The target was a Bacillota NTP pyrophosphohydrolase, or possibly one domain of it: MWNVPAGKIKYDEIPIEGMYREAKEEINLDVEMLEELSVRNIKSKSGDEDIYRVVFTYLVKPKNDDISSLKLNDEHSEYAWVTKEDLNDPKYETLHDDIRNILLTKVFK

The starting design was a 92-residue minibinder: GKSKKIPKEKIEKAYEILKKQFKENNEFVLEVEYELTKDGLKPDDGLDIYAPDPLIQLLRFAYLKNKYEEGKITEEEEKEFEELIDRVLASA

Predicted starting complex, target first:
């Protein structure tokens, strides 16, 4: 694990601010949040360590319907495309039925 | 691009069609996550995108278009780009 020196770096954003920043960094798009769909708490292991993840899921659209700057950042991005077919993969079995339904009716129509 | 292989007008026309298709179904889902480790809570640098097909096609198109214009596109990517352009133009 890569770390900065102890005690000198602080988190300075909340989850929705991180979502806006990530959308801008990865696809260069200003988005408008329509709905906060879920917050999931997941415990897993990486080697000998317990890792706790908190996952925030947002329904969004392009702010002002403006997609003029849409661009995929291919140098600094780590992202996963989740398709309709992927929802049948065991990896996504933990998605709540409510969220799965929203995806099927609003995103994957 | 400066290549004579794919006409710039053809690229631009296909791109405009894709942008219009996405505007007609423009809602999508983003996930961000934090890890809580012994060193504290950290924002996840990864992004999961749950996107309608028009957004996926538009993003793939934009990626290939950028590589084509910069002269960095591979032969297989260029073939994919030509096929995508033709499919988009045929869908209009």
């Amino acid at each position: 694990m890569w770390n900065v020196p102890a005690g000198k770096i602080k988190y300075d954003e909340i989850p929705i601010e991180g979502m806006y920043r990530e959308a801008k960094e990865e696809i260069n798009l200003d988005v408008e949040m329509l709905e906060e769909l879920s917050v999931r708490n997941i415990k897993s292991k990486s080697g000998d360590e317990d890792i706790y993840r908190v996952v925030f899921t947002y329904l969004v659209k392009p702010k002002n319907d403006d997609i003029s700057s849409l661009k995929l950042n291919d140098e600094h991005s780590e992202y996963a495309w989740v398709t309709k077919e992927d929802l049948n993969d065991p990896k996504y079995e933990t998605l709540h039925d409510d969220i799965r339904n929203i995806l099927l009716t609003k995103v994957f129509k | 691009g400066k290549s004579k292989k794919i006409p710039k007008e053809k690229i631009e026309k296909a791109y405009e069609i894709l942008k219009k298709q996405f505007k007609e179904n423009n809602e999508f889902v983003l996930e961000v996550e934090y890890e809580l480790t012994k060193d504290g809570l950290k924002p996840d640098d990864g992004l999961d995108i749950y996107a309608p097909d028009p957004l996926i096609q538009l993003l793939r198109f934009a990626y290939l278009k950028n590589k084509y214009e910069e002269g960095k596109i591979t032969e297989e990517e260029e073939k994919e780009f030509e096929e995508l352009i033709d499919r988009v133009l045929a869908s209009a």

The site centred on two target strands. The binder's first strand paired with target Tyr52 to Val60, and its second with target Glu78 to Val82, while its helices lay against target Ile67, Leu70 and Trp81. All structures and changes in binding described here were computed by a model, not measured. Each mutant was compared with the parent sequence, meaning the best design up to that point.

Changing glycine 40 to serine and leucine 47 to tyrosine made the binder far less likely to bind, by the model. Gly40 lay in a loop, while Leu47, on the second strand, rested against target Glu22 and Glu26. The mutant could not be placed reliably, so crowding by the larger ring was only a possibility.

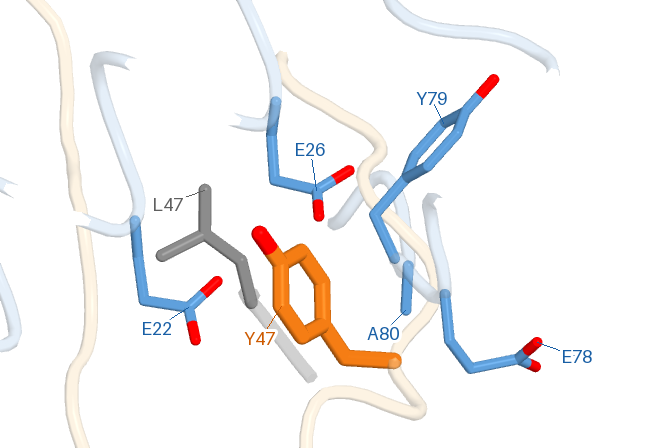
Leucine 47 to tyrosine, overlaid on the parent pose, with the old side chain gray, the new one orange and target residues, including Glu22 and Glu26, blue. These views use one predicted model apiece and draw its polar contacts as dashes; the description keeps to bonds found in a majority of the models.

With proline 43 to arginine and lysine 65 to arginine, predicted affinity was higher, and both substitutions entered the parent sequence. The loop proline had made no lasting contact, whereas Arg43 reached target Tyr11 and formed a salt bridge with target Glu13, despite also touching the target's positive Arg21. Binder Arg65, in the second helix, stayed off the interface, suggesting that the loop mattered more, though neither change was tested alone.

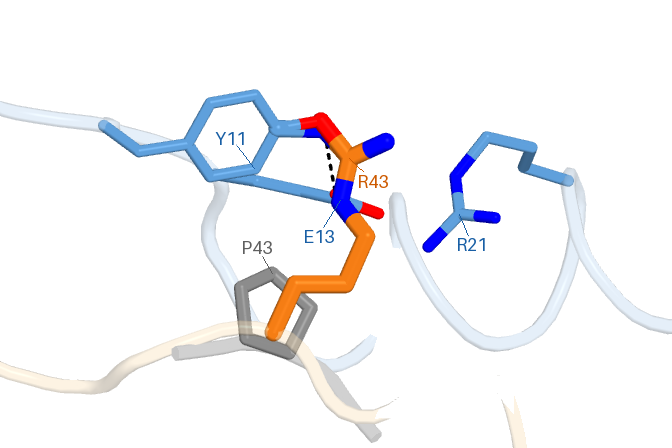
Proline 43 to arginine, beside target Tyr11, Glu13 and Arg21.

A mutant with valine 32 to glutamate and proline 52 to glycine was predicted to bind far more weakly. First-strand Val32 had touched target Met19, and loop Pro52 target Val107. No dependable complex emerged; a charge against methionine and a looser loop were both plausible costs.

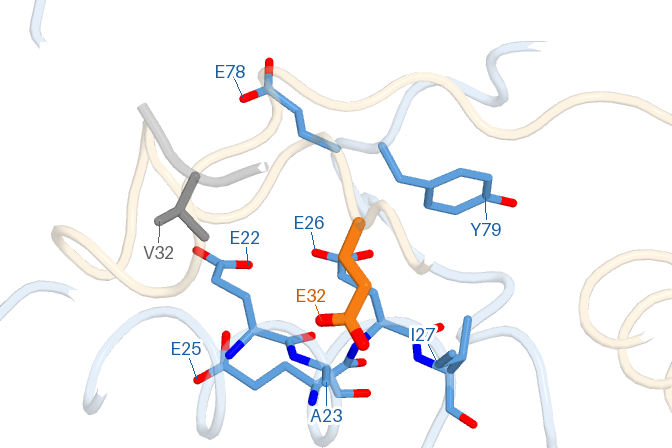
Valine 32 to glutamate, overlaid on the parent pose, with target Glu22, Glu25 and Glu26.

Predicted affinity also fell steeply with phenylalanine 28 to tyrosine and arginine 43 to lysine. Phe28, on the first strand, had nestled among target Ile27, Leu29 and Val60, where an added hydroxyl might lack a partner. The binding position became uncertain, leaving the lysine's role unknown.

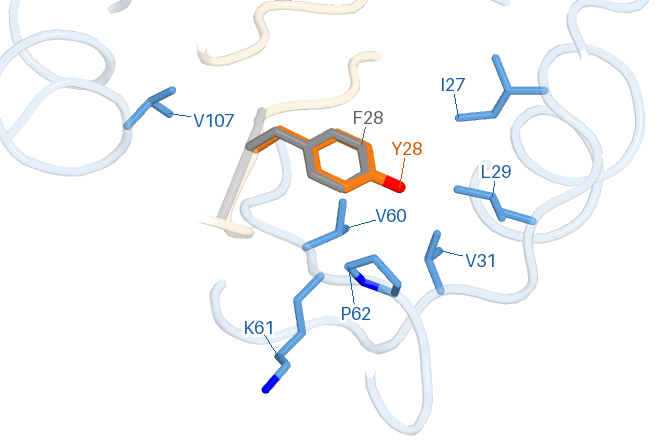
Phenylalanine 28 to tyrosine, with target Ile27, Leu29 and Val60.

Substituting phenylalanine 22 to leucine and isoleucine 49 to leucine gave much weaker predicted binding. In the first helix, Leu22 kept target Ile67 but lost target Pro62. Leu49 still touched target Trp81, but the backbone hydrogen bonds to target Ala80 and Val82 disappeared. Isoleucine's beta branching favors strands and may have supported that pairing.

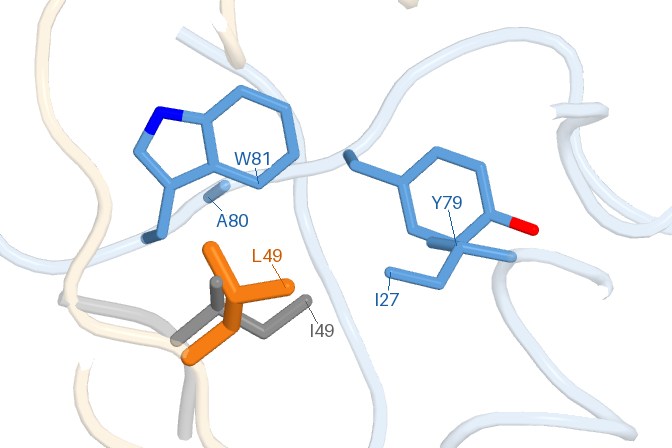
Isoleucine 49 to leucine, near target Tyr79, Ala80 and Trp81.

Aspartate 45 to leucine with alanine 51 to leucine left the design far less likely to bind, by the model. Both loop leucines found contacts: Leu45 replaced a like-charge approach to target Glu22, and Leu51 stayed on target Trp81. These did not explain the drop, although binder Lys19, Asn25 and Asn26 lost packing elsewhere.

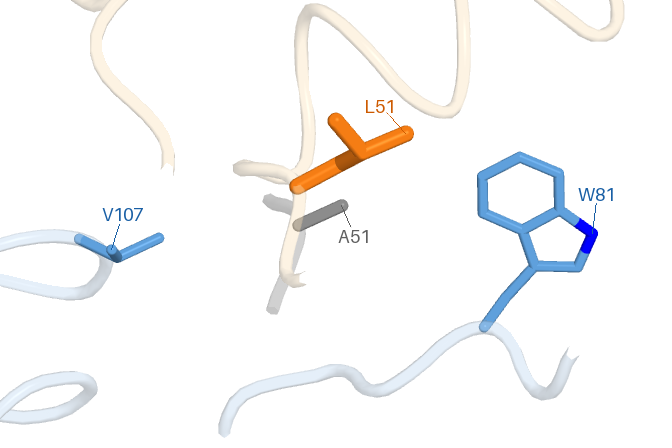
Alanine 51 to leucine, with target Trp81 and Val107.

Predicted affinity was lower for asparagine 26 to arginine and arginine 43 to proline. Loop residue 26 traded its hydrogen bond to target Asp65 for a salt bridge, but brought positive charge near target Lys61. Restoring Pro43 removed the arginine's contacts, probably surrendering the earlier gain.

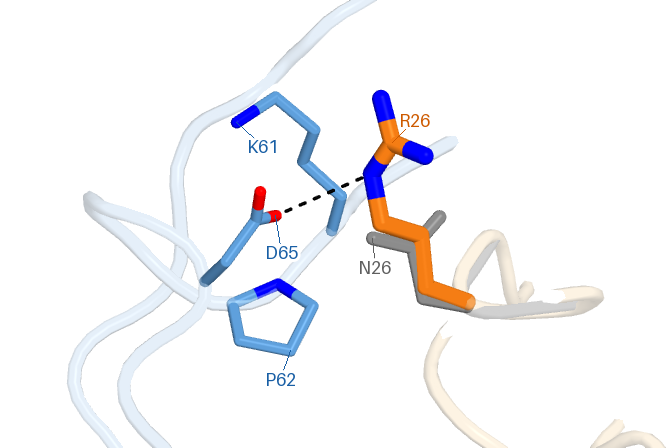
Asparagine 26 to arginine, beside target Lys61, Pro62 and Asp65.

The mutant carrying arginine 43 to glutamine and tyrosine 50 to phenylalanine was predicted to bind more weakly. Neutral Gln43 lost the salt bridge and only grazed the target. Phe50, on the second strand, retained target Val82, Leu103 and Phe108 and added target Tyr92, making position 43 the likelier cause.

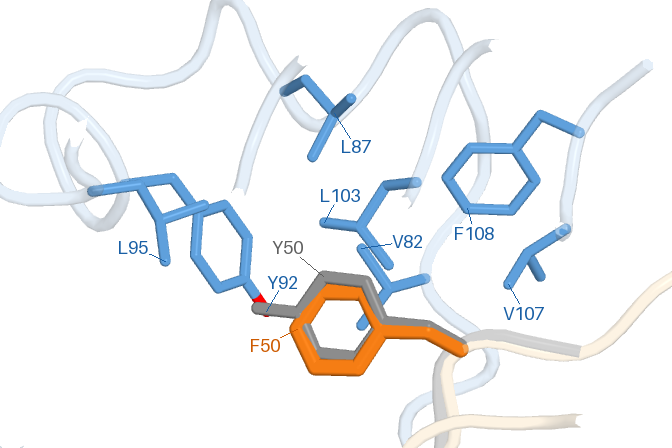
Tyrosine 50 to phenylalanine, among target Val82, Tyr92, Leu103 and Phe108.

Lysine 23 to leucine and leucine 36 to glutamate together raised predicted affinity and were carried forward. In the first helix, Lys23 had only brushed target Asp65, while Leu23 settled against it and target Ile67, a suitable nonpolar partner. Glu36, on the first strand, preserved both backbone pairing and packing with target Tyr52. The improved helix contact may have contributed.

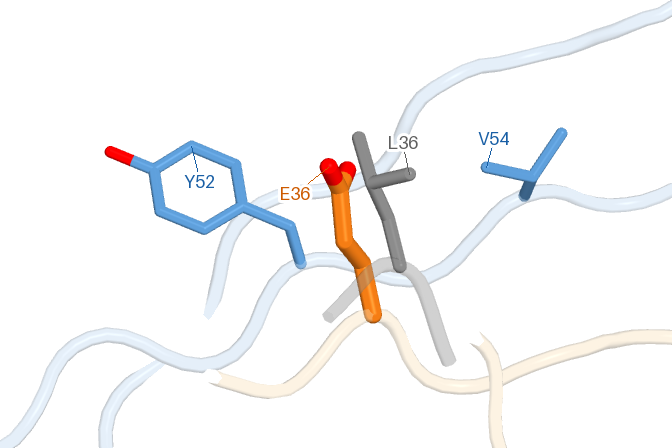
Leucine 36 to glutamate, next to target Tyr52 and Val54.

With glutamate 31 to phenylalanine and arginine 43 to lysine, predicted binding was far weaker. In the middle of the first strand, Phe31 still lay on target Val55 and Thr57, but lost the salt bridge to target Arg40 and the hydrogen bond to that threonine. Lys43 kept its charge yet missed the bridges that arginine had made to target Glu13 and Glu22. Both sets of polar losses probably mattered.

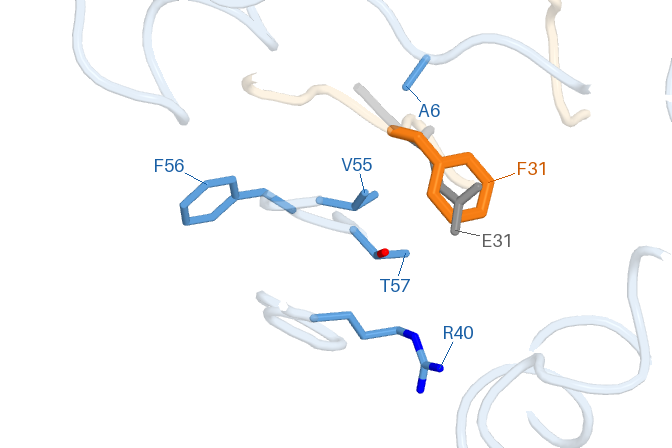
Glutamate 31 to phenylalanine, with target Arg40, Val55 and Thr57.

Combining asparagine 26 to proline with aspartate 48 to arginine produced a design predicted to bind more tightly, which became the parent sequence. Pro26 kept target Lys61 but gave up the hydrogen bond to target Asp65. Second-strand Arg48 stayed on target Val82 and approached the like charge of target Arg40. These contacts did not account for the gain; proline may have stiffened the loop leading into the first strand.

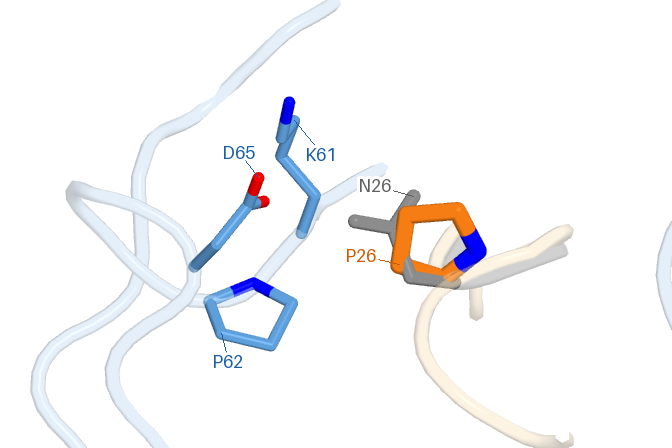
Asparagine 26 to proline, near target Lys61, Pro62 and Asp65.

Glutamate 31 to valine with arginine 48 to histidine lowered predicted affinity. Val31 merely touched target Thr57, and His48 shifted from target Val82 to Ala80. As with phenylalanine, losing the carboxylate's salt bridge and hydrogen bond was a likely cost.

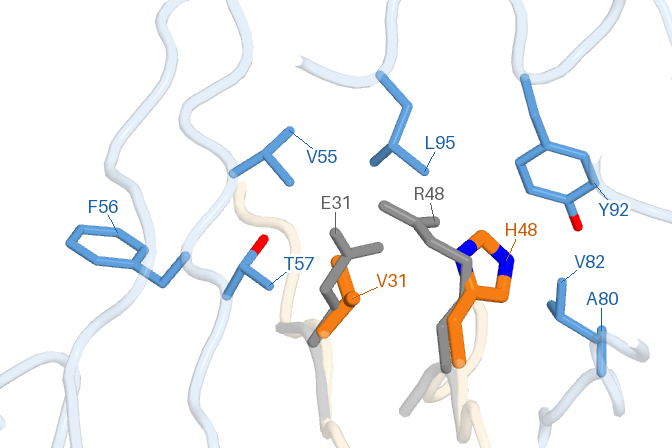
Glutamate 31 to valine and arginine 48 to histidine, with target Val55, Thr57, Ala80 and Val82.

By the model, phenylalanine 28 to arginine plus glutamate 31 to lysine made binding much less likely. No trustworthy arrangement was found. Presumably a charge suited the nonpolar site at target Leu29 and Val60 poorly, and the lysine would have repelled target Arg40.

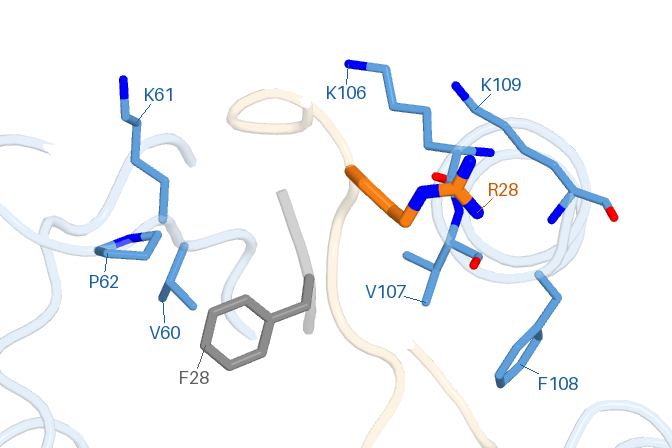
Phenylalanine 28 to arginine, overlaid on the parent pose, with target Val60, Lys61 and Lys106.

Predicted affinity was far lower after glycine 40 to alanine and tyrosine 50 to leucine. Ala40 lost only a glancing contact with target Tyr11. Leu50 held target Val82 and Leu103 but no longer reached target Leu87 or Phe108, suggesting that this broad patch was better covered by a ring.

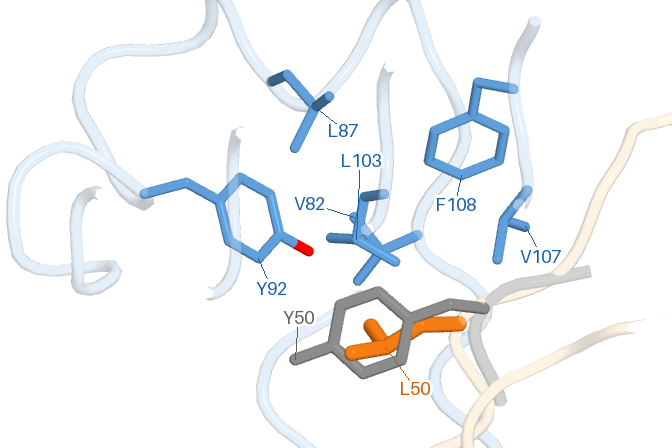
Tyrosine 50 to leucine, among target Val82, Leu87, Leu103 and Phe108.

Glutamate 36 to aspartate and tyrosine 63 to phenylalanine left predicted affinity essentially unchanged, and the parent sequence was retained. The shorter acid made the same contacts with target Tyr52 and Val54. In the second helix, either ring at position 63 only skimmed target Asp74.

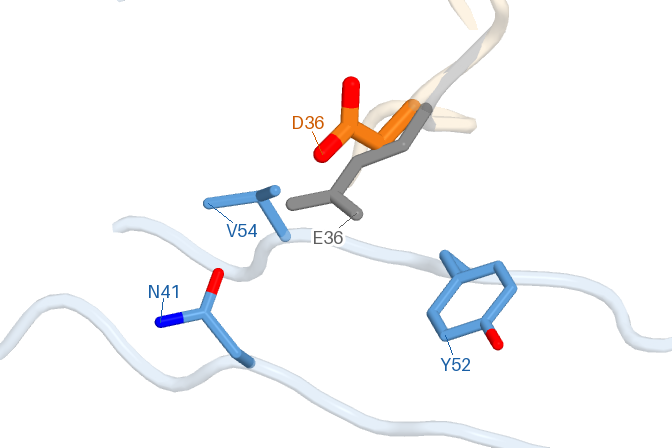
Glutamate 36 to aspartate, beside target Asn41, Tyr52 and Val54.

The mutant with glutamate 27 to arginine and leucine 30 to tyrosine was predicted to bind much more weakly. Reversing the loop charge removed a salt bridge to target Lys106. First-strand Tyr30 kept target Met19 but left target Val60 for Glu22 and Ala23. The binder shifted, perhaps to accommodate the larger side chain.

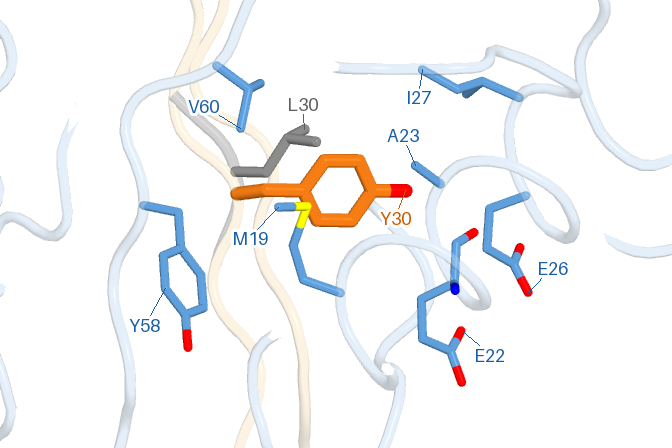
Leucine 30 to tyrosine, with target Met19, Glu22, Ala23 and Val60.

A large fall in predicted affinity followed phenylalanine 28 to lysine and aspartate 45 to proline. Lys28 kept the backbone bond to target Val60 but none of the ring's packing, Pro45 lost a salt bridge to target Arg21, and the binder moved. Strand pairing apparently could not make up for those side chains.

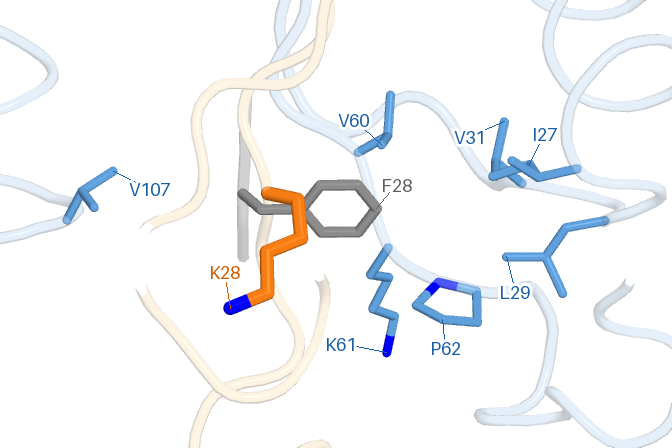
Phenylalanine 28 to lysine, near target Leu29, Val60 and Lys61.

Lysine 19 to tryptophan with leucine 55 to methionine weakened predicted binding. In the first helix, Trp19 kept target Ile67 and added target Ser68, while in the second, Met55 scarcely reached target Leu70, on which leucine had rested. That loosening may have outweighed the added surface.

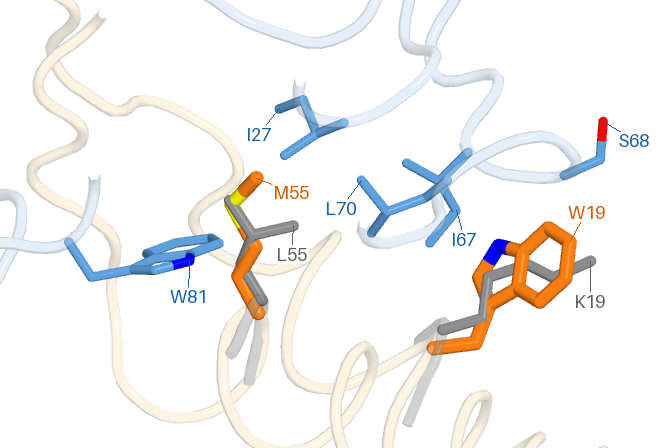
Lysine 19 to tryptophan and leucine 55 to methionine, with target Ile67, Ser68 and Leu70.

The best design carried Leu23, Pro26, Glu36, Arg43, Arg48 and Arg65, had a confidently modelled interface, and was predicted to bind far more tightly than the start: GKSKKIPKEKIEKAYEILKKQFLENPEFVLEVEYEETKDGLKRDDGLRIYAPDPLIQLLRFAYLRNKYEEGKITEEEEKEFEELIDRVLASA

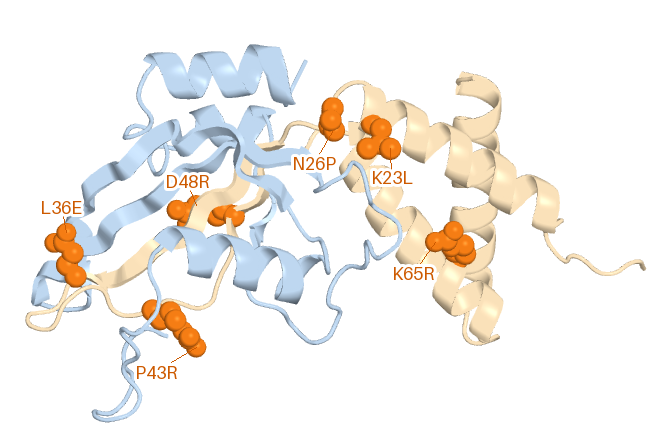
The final complex, with the target pale blue, the binder pale orange and side chains differing from the start as orange spheres.

Overall, the predictions favored a binder that paired its backbone with both target strands and covered the nonpolar patches beside them. Because substitutions came in pairs, preferences at single positions remained inferences. The favored nonpolar residues were Phe28 against target Leu29 and Val60, compact Leu30 and Val32 against target Met19, beta-branched Ile49 on target Trp81, and an aromatic ring at 50 reaching target Phe108. The favored charges were Glu31 facing target Arg40, Glu27 facing target Lys106, Asp45 near target Arg21, and Arg43 by the target's acidic Asp12 and Glu13.

Binder positions 36 and 63 tolerated change, and the loop at 26 accepted proline. The changes to avoid, by the model, were charges or hydroxyls at the first strand's nonpolar positions, removal of the matched acids, replacement of Arg43 even by lysine, and tyrosine at 47 or leucine at 49 or 50 in the second strand.